Q: The target is a bacterial DUF1064 domain-containing protein: MARAKAMKRRVPGQMSKTEERYAAALEARAAAKEIAEFHFEHVKLRLADNTFYTPDFMVIHNDQTMEFIEVKGSWNAPNQDKSRVKLKVAAETHQWARFSAVVPIAQKNGGGWDVEQIGPHKERA

The starting binder is: DESERVLLHILRNFLLYAPGDTYVYVKGFTEDEFDEAIEFVREAKKDPEKKAEFLAWLEEQLQ

Predicted starting complex, target first:
Amino acid sequence: MARAKAMKRRVPGQMSKTEERYAAALEARAAAKEIAEFHFEHVKLRLADNTFYTPDFMVIHNDQTMEFIEVKGSWNAPNQDKSRVKLKVAAETHQWARFSAVVPIAQKNGGGWDVEQIGPHKERA
Amino acid sequence: DESERVLLHILRNFLLYAPGDTYVYVKGFTEDEFDEAIEFVREAKKDPEKKAEFLAWLEEQLQ
């Protein structure tokens, strides 16, 4: 009880508040048939020897292509450079998929999500 | 289940698109289980008929 109220702590397999909001946005897009499906933290990508990265979301698009999405609280958060490096390495290493970072837009600025596509986007073979 | 669907989507993408050295693991499966599945993909890619059969099976499972 006290532990649950101390602060929001990220547990593997548990969404942060921002991730919950993005999951709701993805649910709405799936309901509208804008994407086929999405999954939270189901895929671990190898970046290098003994080095792995689990993106927040995997999206299956209607054309069956895959996109991995990292949800961020802001573009200017501490450790953004380190997080961005990991995402760039993932995008270079796994060119069979697309990679994006998303940040919520404040309600006073219209709400929604600011999307940055990461790395080279290669045509599928 | 959800983990199985994710695995099947990964295998289909690897069969059609991913290079052979791409390493991915799926929640709910051991590394050995995933490595076995990936070996099926690699073997299927060697033979157009086996590739078509495996792809058809994957797409049926994903219906």

A: Every structure and binding outcome here is computed from modelled complexes, not measured.

Q: In the binder's first helix, E2 touches target H39 and H42, N13 meets M66 and R124, and F14 rests on W96. Which binds more strongly, E2D/N13H/F14Y or the start?

A: Neither; they are predicted to be equivalent. D2 keeps both histidines. H13 trades a hydrogen bond to R124 for contact with W96, perhaps making up for Y14 leaving it. The start remains the current lead.

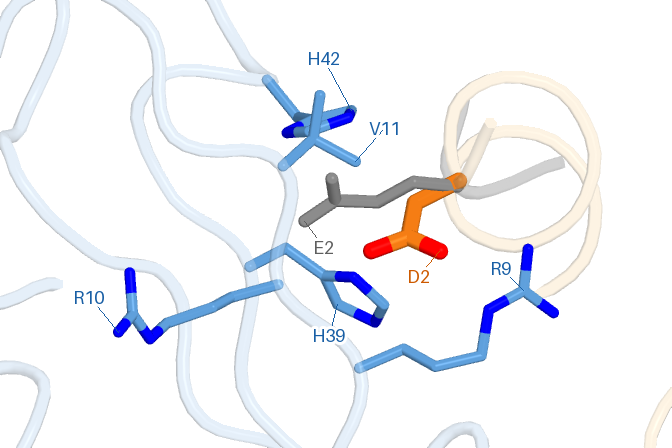
E2D near target H39 and H42, with the old binder overlaid on the new pose, the old side chain gray, the new orange and target residues blue. Only one of the repeated predictions is pictured each time, with dashes for its possible hydrogen bonds; the text follows the consensus of the predictions, so the two can differ.

Q: Binder loop residue P19 has no regular partner, while strand residue Y25 lies against target K44 and F52. Does P19I/Y25F hurt binding?

A: No, predicted binding is essentially unchanged. I19 replaces binder A18 against target W96. F25 keeps both partners and the backbone hydrogen bond to K44, so the hydroxyl seems dispensable.

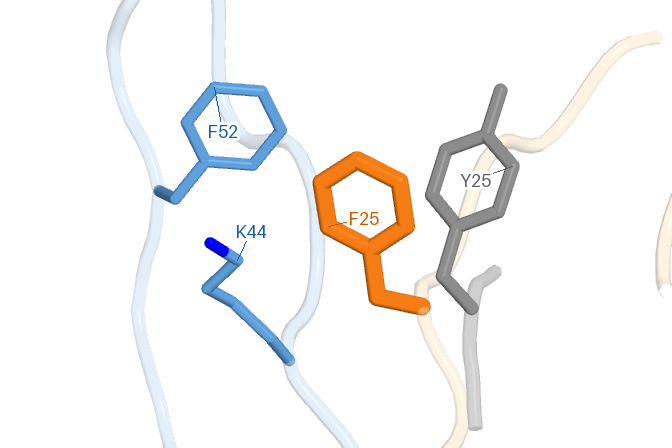
Y25F overlaid beside target K44 and F52.

Q: Binder V6 nestles among target H39, H42 and M58, and Y17, at the helix's end, touches R124. Would V6Q/Y17W compromise the hold?

A: Yes, the predicted hold is far weaker. Neither new residue can be placed reliably, so contacts cannot explain it. Glutamine may be too long and polar for valine's niche.

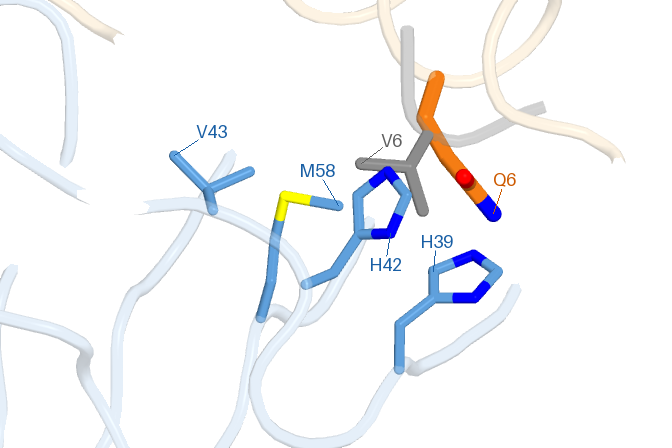
V6Q among target H39, H42, V43 and M58.

Q: Binder E2 hydrogen-bonds to target H39, and S3 grazes H42. Would E2Q/S3A be preferred over the current lead?

A: No, neither is predicted to bind better. A3 still grazes H42, and Q2 touches H39 without the hydrogen bond, suggesting that bond matters little.

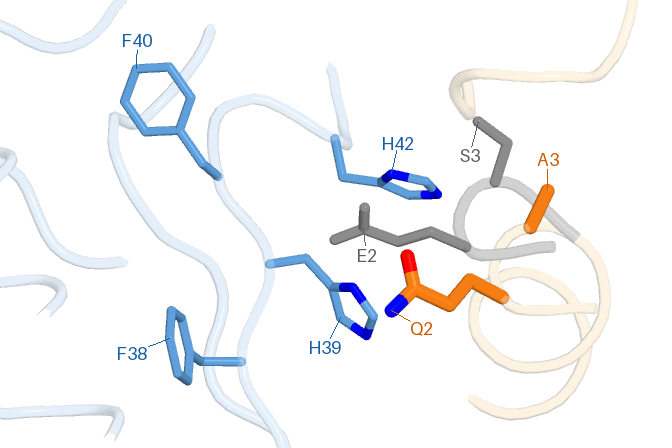
E2Q/S3A near target H39 and H42.

Q: Along the helix from S3, binder R12 hydrogen-bonds to target Q64, and Y17 meets R124. Is S3P/R12F/Y17K better, worse or the same?

A: Worse, as modelled. F12 touches Q64 but cannot supply that bond, and K17 leaves R124, only brushing target W96. Either loss could matter, as could proline in the helix.

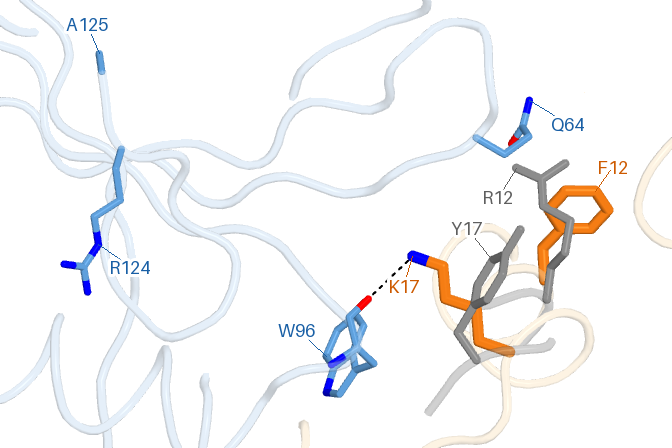
R12F and Y17K with target Q64, W96 and R124.

Q: Binder helix residue L16 skims target A125, and strand residue V26 skims H42. How does L16I/V26N rank against the current lead?

A: They look equivalent in the prediction. I16 loses its contact, and N26 only brushes H42 and V43. Both positions seem peripheral.

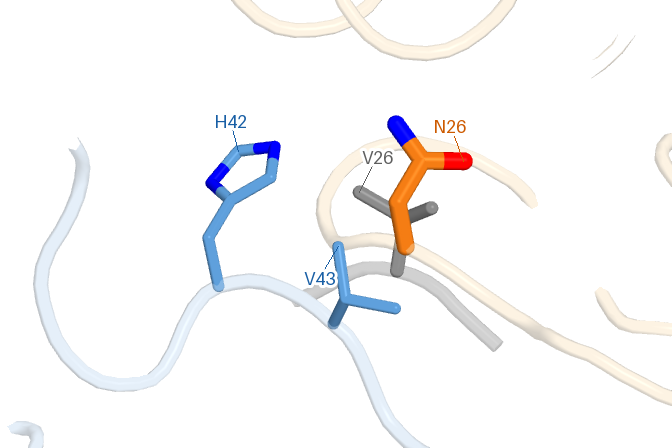
V26N beside target H42 and V43.

Q: Binder F14 and strand residue V24 share target W96, V24 also meets L45, and loop residue K27 pairs backbones with H42. Does F14L/V24T/K27N hurt?

A: No, computed binding is about the same. L14 keeps W96, while T24 keeps only L45. N27 preserves the backbone bond, which evidently needs no lysine.

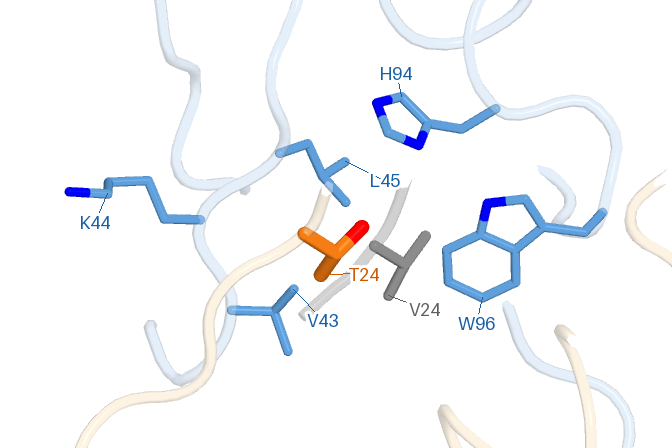
V24T near target L45 and W96.

Q: Would V6L/F14L, changing binder residues that face target M58 and W96 respectively, loosen the hold?

A: Yes, a weaker hold is predicted. Both leucines keep their partners, but binder H9 loses target E37. Since F14L was tolerated in another combination, I suspect L6, whose bulk may nudge the helix.

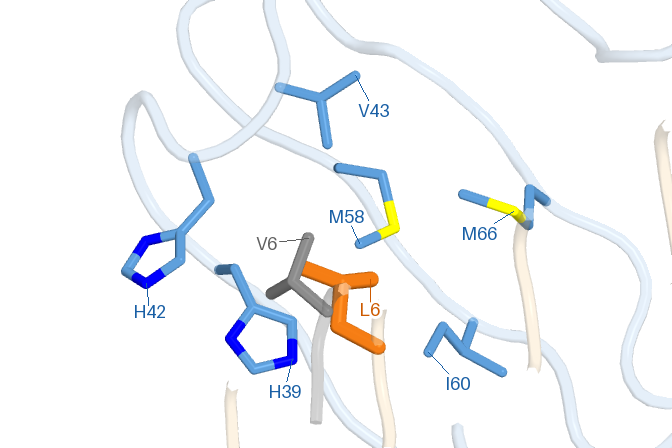
V6L among target H39, H42 and M58.

Q: Binder helix residue R5 forms a salt bridge with target E37, Y17 meets R124, and K27 bonds to H42. Would R5K/Y17D/K27L be preferred?

A: No, the current lead is predicted to bind better. K5 keeps the bridge and L27 the backbone bond, but D17 finds no partner. Losing the aromatic ring is a plausible cause.

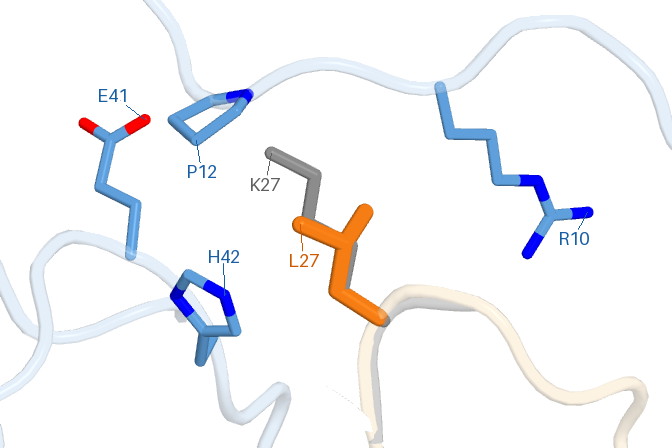
K27L overlaid near target E41 and H42.

Q: Binder loop residue T22 touches target H94 and W96, with V6 at M58 and Y17 at R124. Is V6I/Y17S/T22P better, worse or the same?

A: Worse, by prediction. I6 keeps valine's partners, while S17 and P22 touch W96, giving up R124 and H94. The missing tyrosine may again matter, though nothing isolates it.

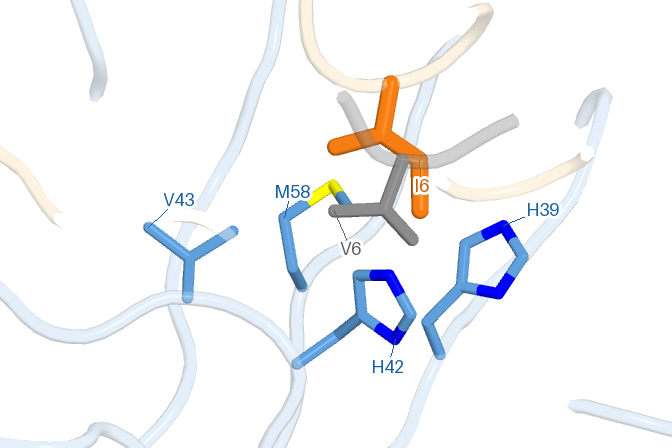
V6I among target H39, H42, V43 and M58.

Q: Binder loop residue A18 leans on target W96. With that same swap beside M58, which binds more strongly, V6I/A18D or the current lead?

A: Neither, in the prediction. I6 retains its contacts. D18 merely grazes target K122, but binder P19 takes over at W96. Isoleucine seems tolerable, pointing to Y17S or T22P for the previous loss.

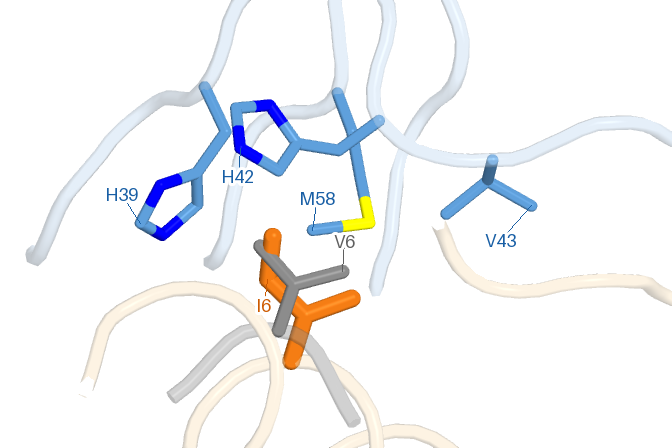
V6I with target H39, H42, V43 and M58.

Q: Mid-helix, binder H9 hydrogen-bonds to target E37 and touches I60, while Y17 meets R124. Does H9R/Y17A hurt?

A: Yes, predicted binding falls sharply. R9 keeps I60 and forms a salt bridge with E37, while binder R5 loses its own. A17 contacts target W96 instead of R124. The arginines may compete, compounding the loss of tyrosine.

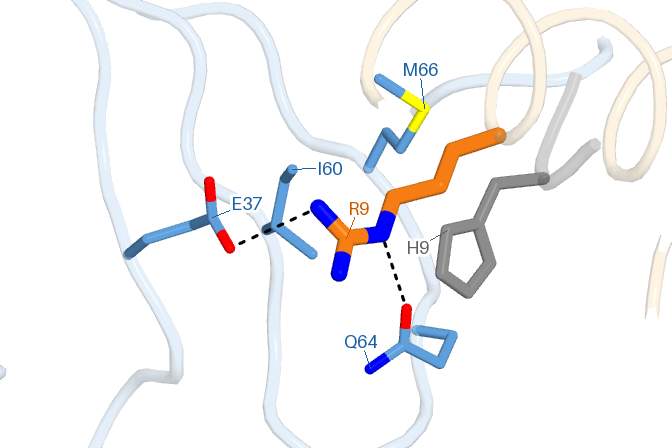
H9R near target E37 and I60.

Q: Binder helix residue I10 sits against target M66 and W96, R12 bonds to Q64, and T22 meets H94 and W96. Would I10Y/R12Y/T22G compromise the hold?

A: Yes, it is expected to weaken. Y10 loses M66, Y12 loses the hydrogen bond, and G22 hardly reaches the target. Binder F14 and A18 also leave W96, suggesting a disturbed hydrophobic patch.

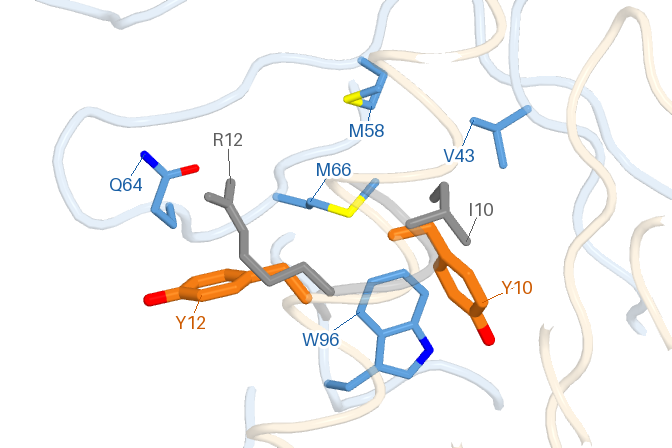
I10Y and R12Y with target Q64, M66 and W96.

Q: Binder E2 meets target H39 and H42, while F34, in the second helix, has no lasting target contact. Would E2T/F34A be preferred?

A: Yes, it is predicted to bind better and becomes the current lead. T2 touches only H39, and A34 stays out of contact. Binder S3 gains a hydrogen bond to H42, and H9 trades target E37 for Q64. Both shifts also occur in losing variants, so the contacts do not explain the gain, and neither swap can claim it alone.

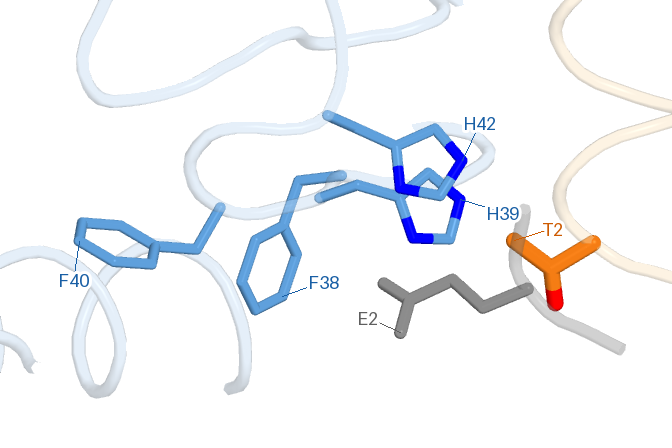
E2T near target H39 and H42.

Q: In this lead, binder R5 and second-helix E31 form salt bridges with target E37 and K44 respectively, and V6 meets H42 and M58. Is R5Y/V6T/E31Y better, worse or the same?

A: Far worse, as modelled. Y5 only grazes E37, Y31 hydrogen-bonds to K44, and T6 adds a hydrogen bond to H42. These probably cannot replace the lost charge pairs, and threonine may be too polar beside M58.

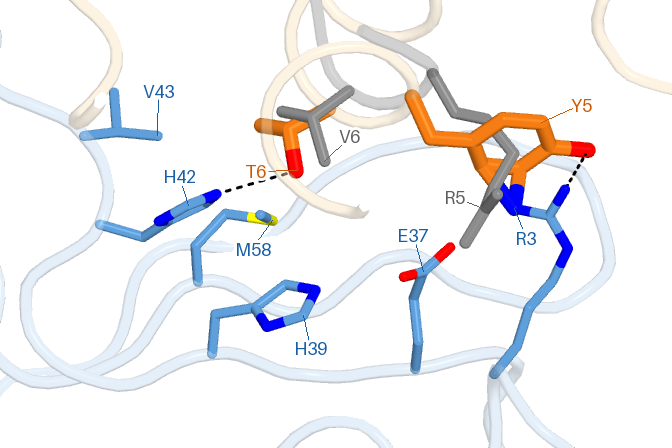
R5Y and V6T with target E37, H42 and M58.

Q: Binder F14 touches target W96, T22 hydrogen-bonds to H94 and the R46 backbone, and its loop neighbour Y23 pairs backbones with R46. How does F14M/T22P/Y23P rank?

A: It appears stronger in the prediction and becomes the current lead. M14 keeps W96, P22 rests against target T93 and H94, and P23 retains the backbone bond. Binder H9 gains target M66, and P19 gains Q95. The prolines may stiffen the loop in a useful shape, though no swap is isolated.

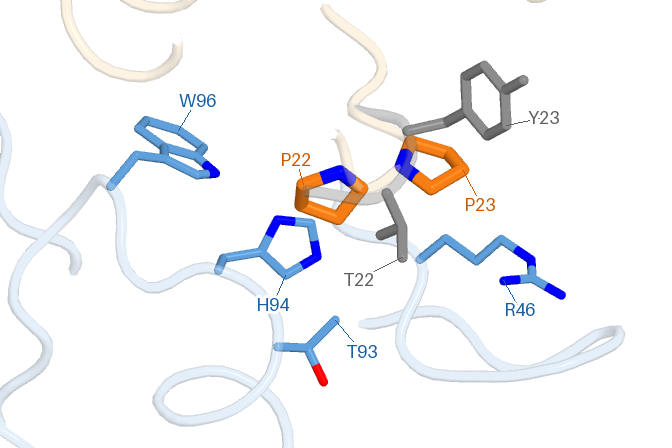
T22P and Y23P near target R46, T93 and H94.

Q: Binder V6 meets target H42 and M58, Y17 now touches T65, and K27 pairs with H42. Does V6F/Y17F/K27G hurt?

A: Yes, predicted binding is far weaker. F6 additionally reaches target E37, H39 and I60, and F17 adds W96. However, G27 lets go, binder P23 loses its bond to R46, and V24 leaves W96. An oversized ring or a flexible glycine may unseat the strand.

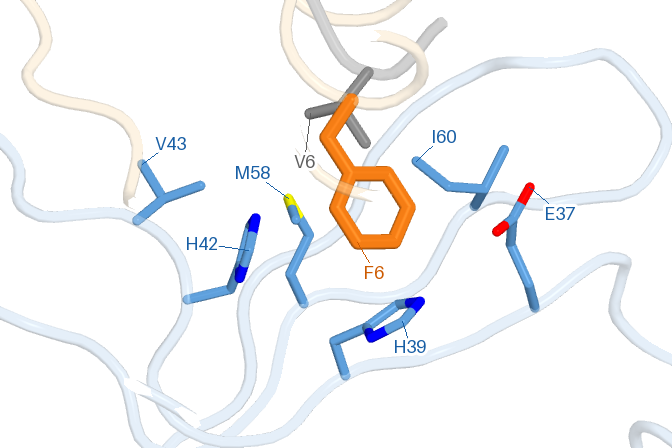
V6F among target E37, H39, H42, M58 and I60.

Q: Which design is best overall?

A: The one carrying E2T/F14M/T22P/Y23P/F34A, predicted to bind far better than the start: DTSERVLLHILRNMLLYAPGDPPVYVKGFTEDEADEAIEFVREAKKDPEKKAEFLAWLEEQLQ

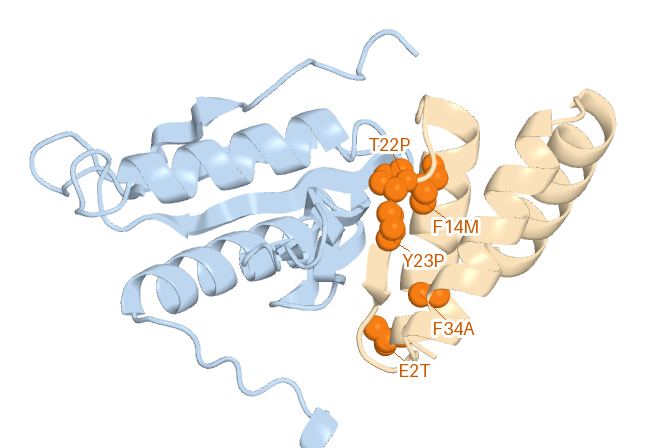
The final complex, with the target pale blue, the binder pale orange and side chains differing from the start as orange spheres.

Q: What does this target want from a binder?

A: The predictions favor a helix that covers target M58, M66 and W96 with hydrophobic side chains: valine or isoleucine at binder position 6, isoleucine at 10, and methionine at the more tolerant 14. Around them, they favor keeping binder H9 against I60, R12 bonded to Q64, a positive residue at 5 facing E37, and a negative one at 31 facing K44. Tyrosine at 17 looks worth keeping, since every variant replacing it fares worse, though always alongside other swaps.

They also favor binder positions 23, 25 and 27 pairing backbones with target R46, K44 and H42. Side chains can vary there, and prolines at 22 and 23 suit the best design. With the caution that swaps came in groups, the predictions argue against leucine, aromatic or polar residues at 6, arginine at 9, aromatics at 10 and 12, and glycine at 22 or 27.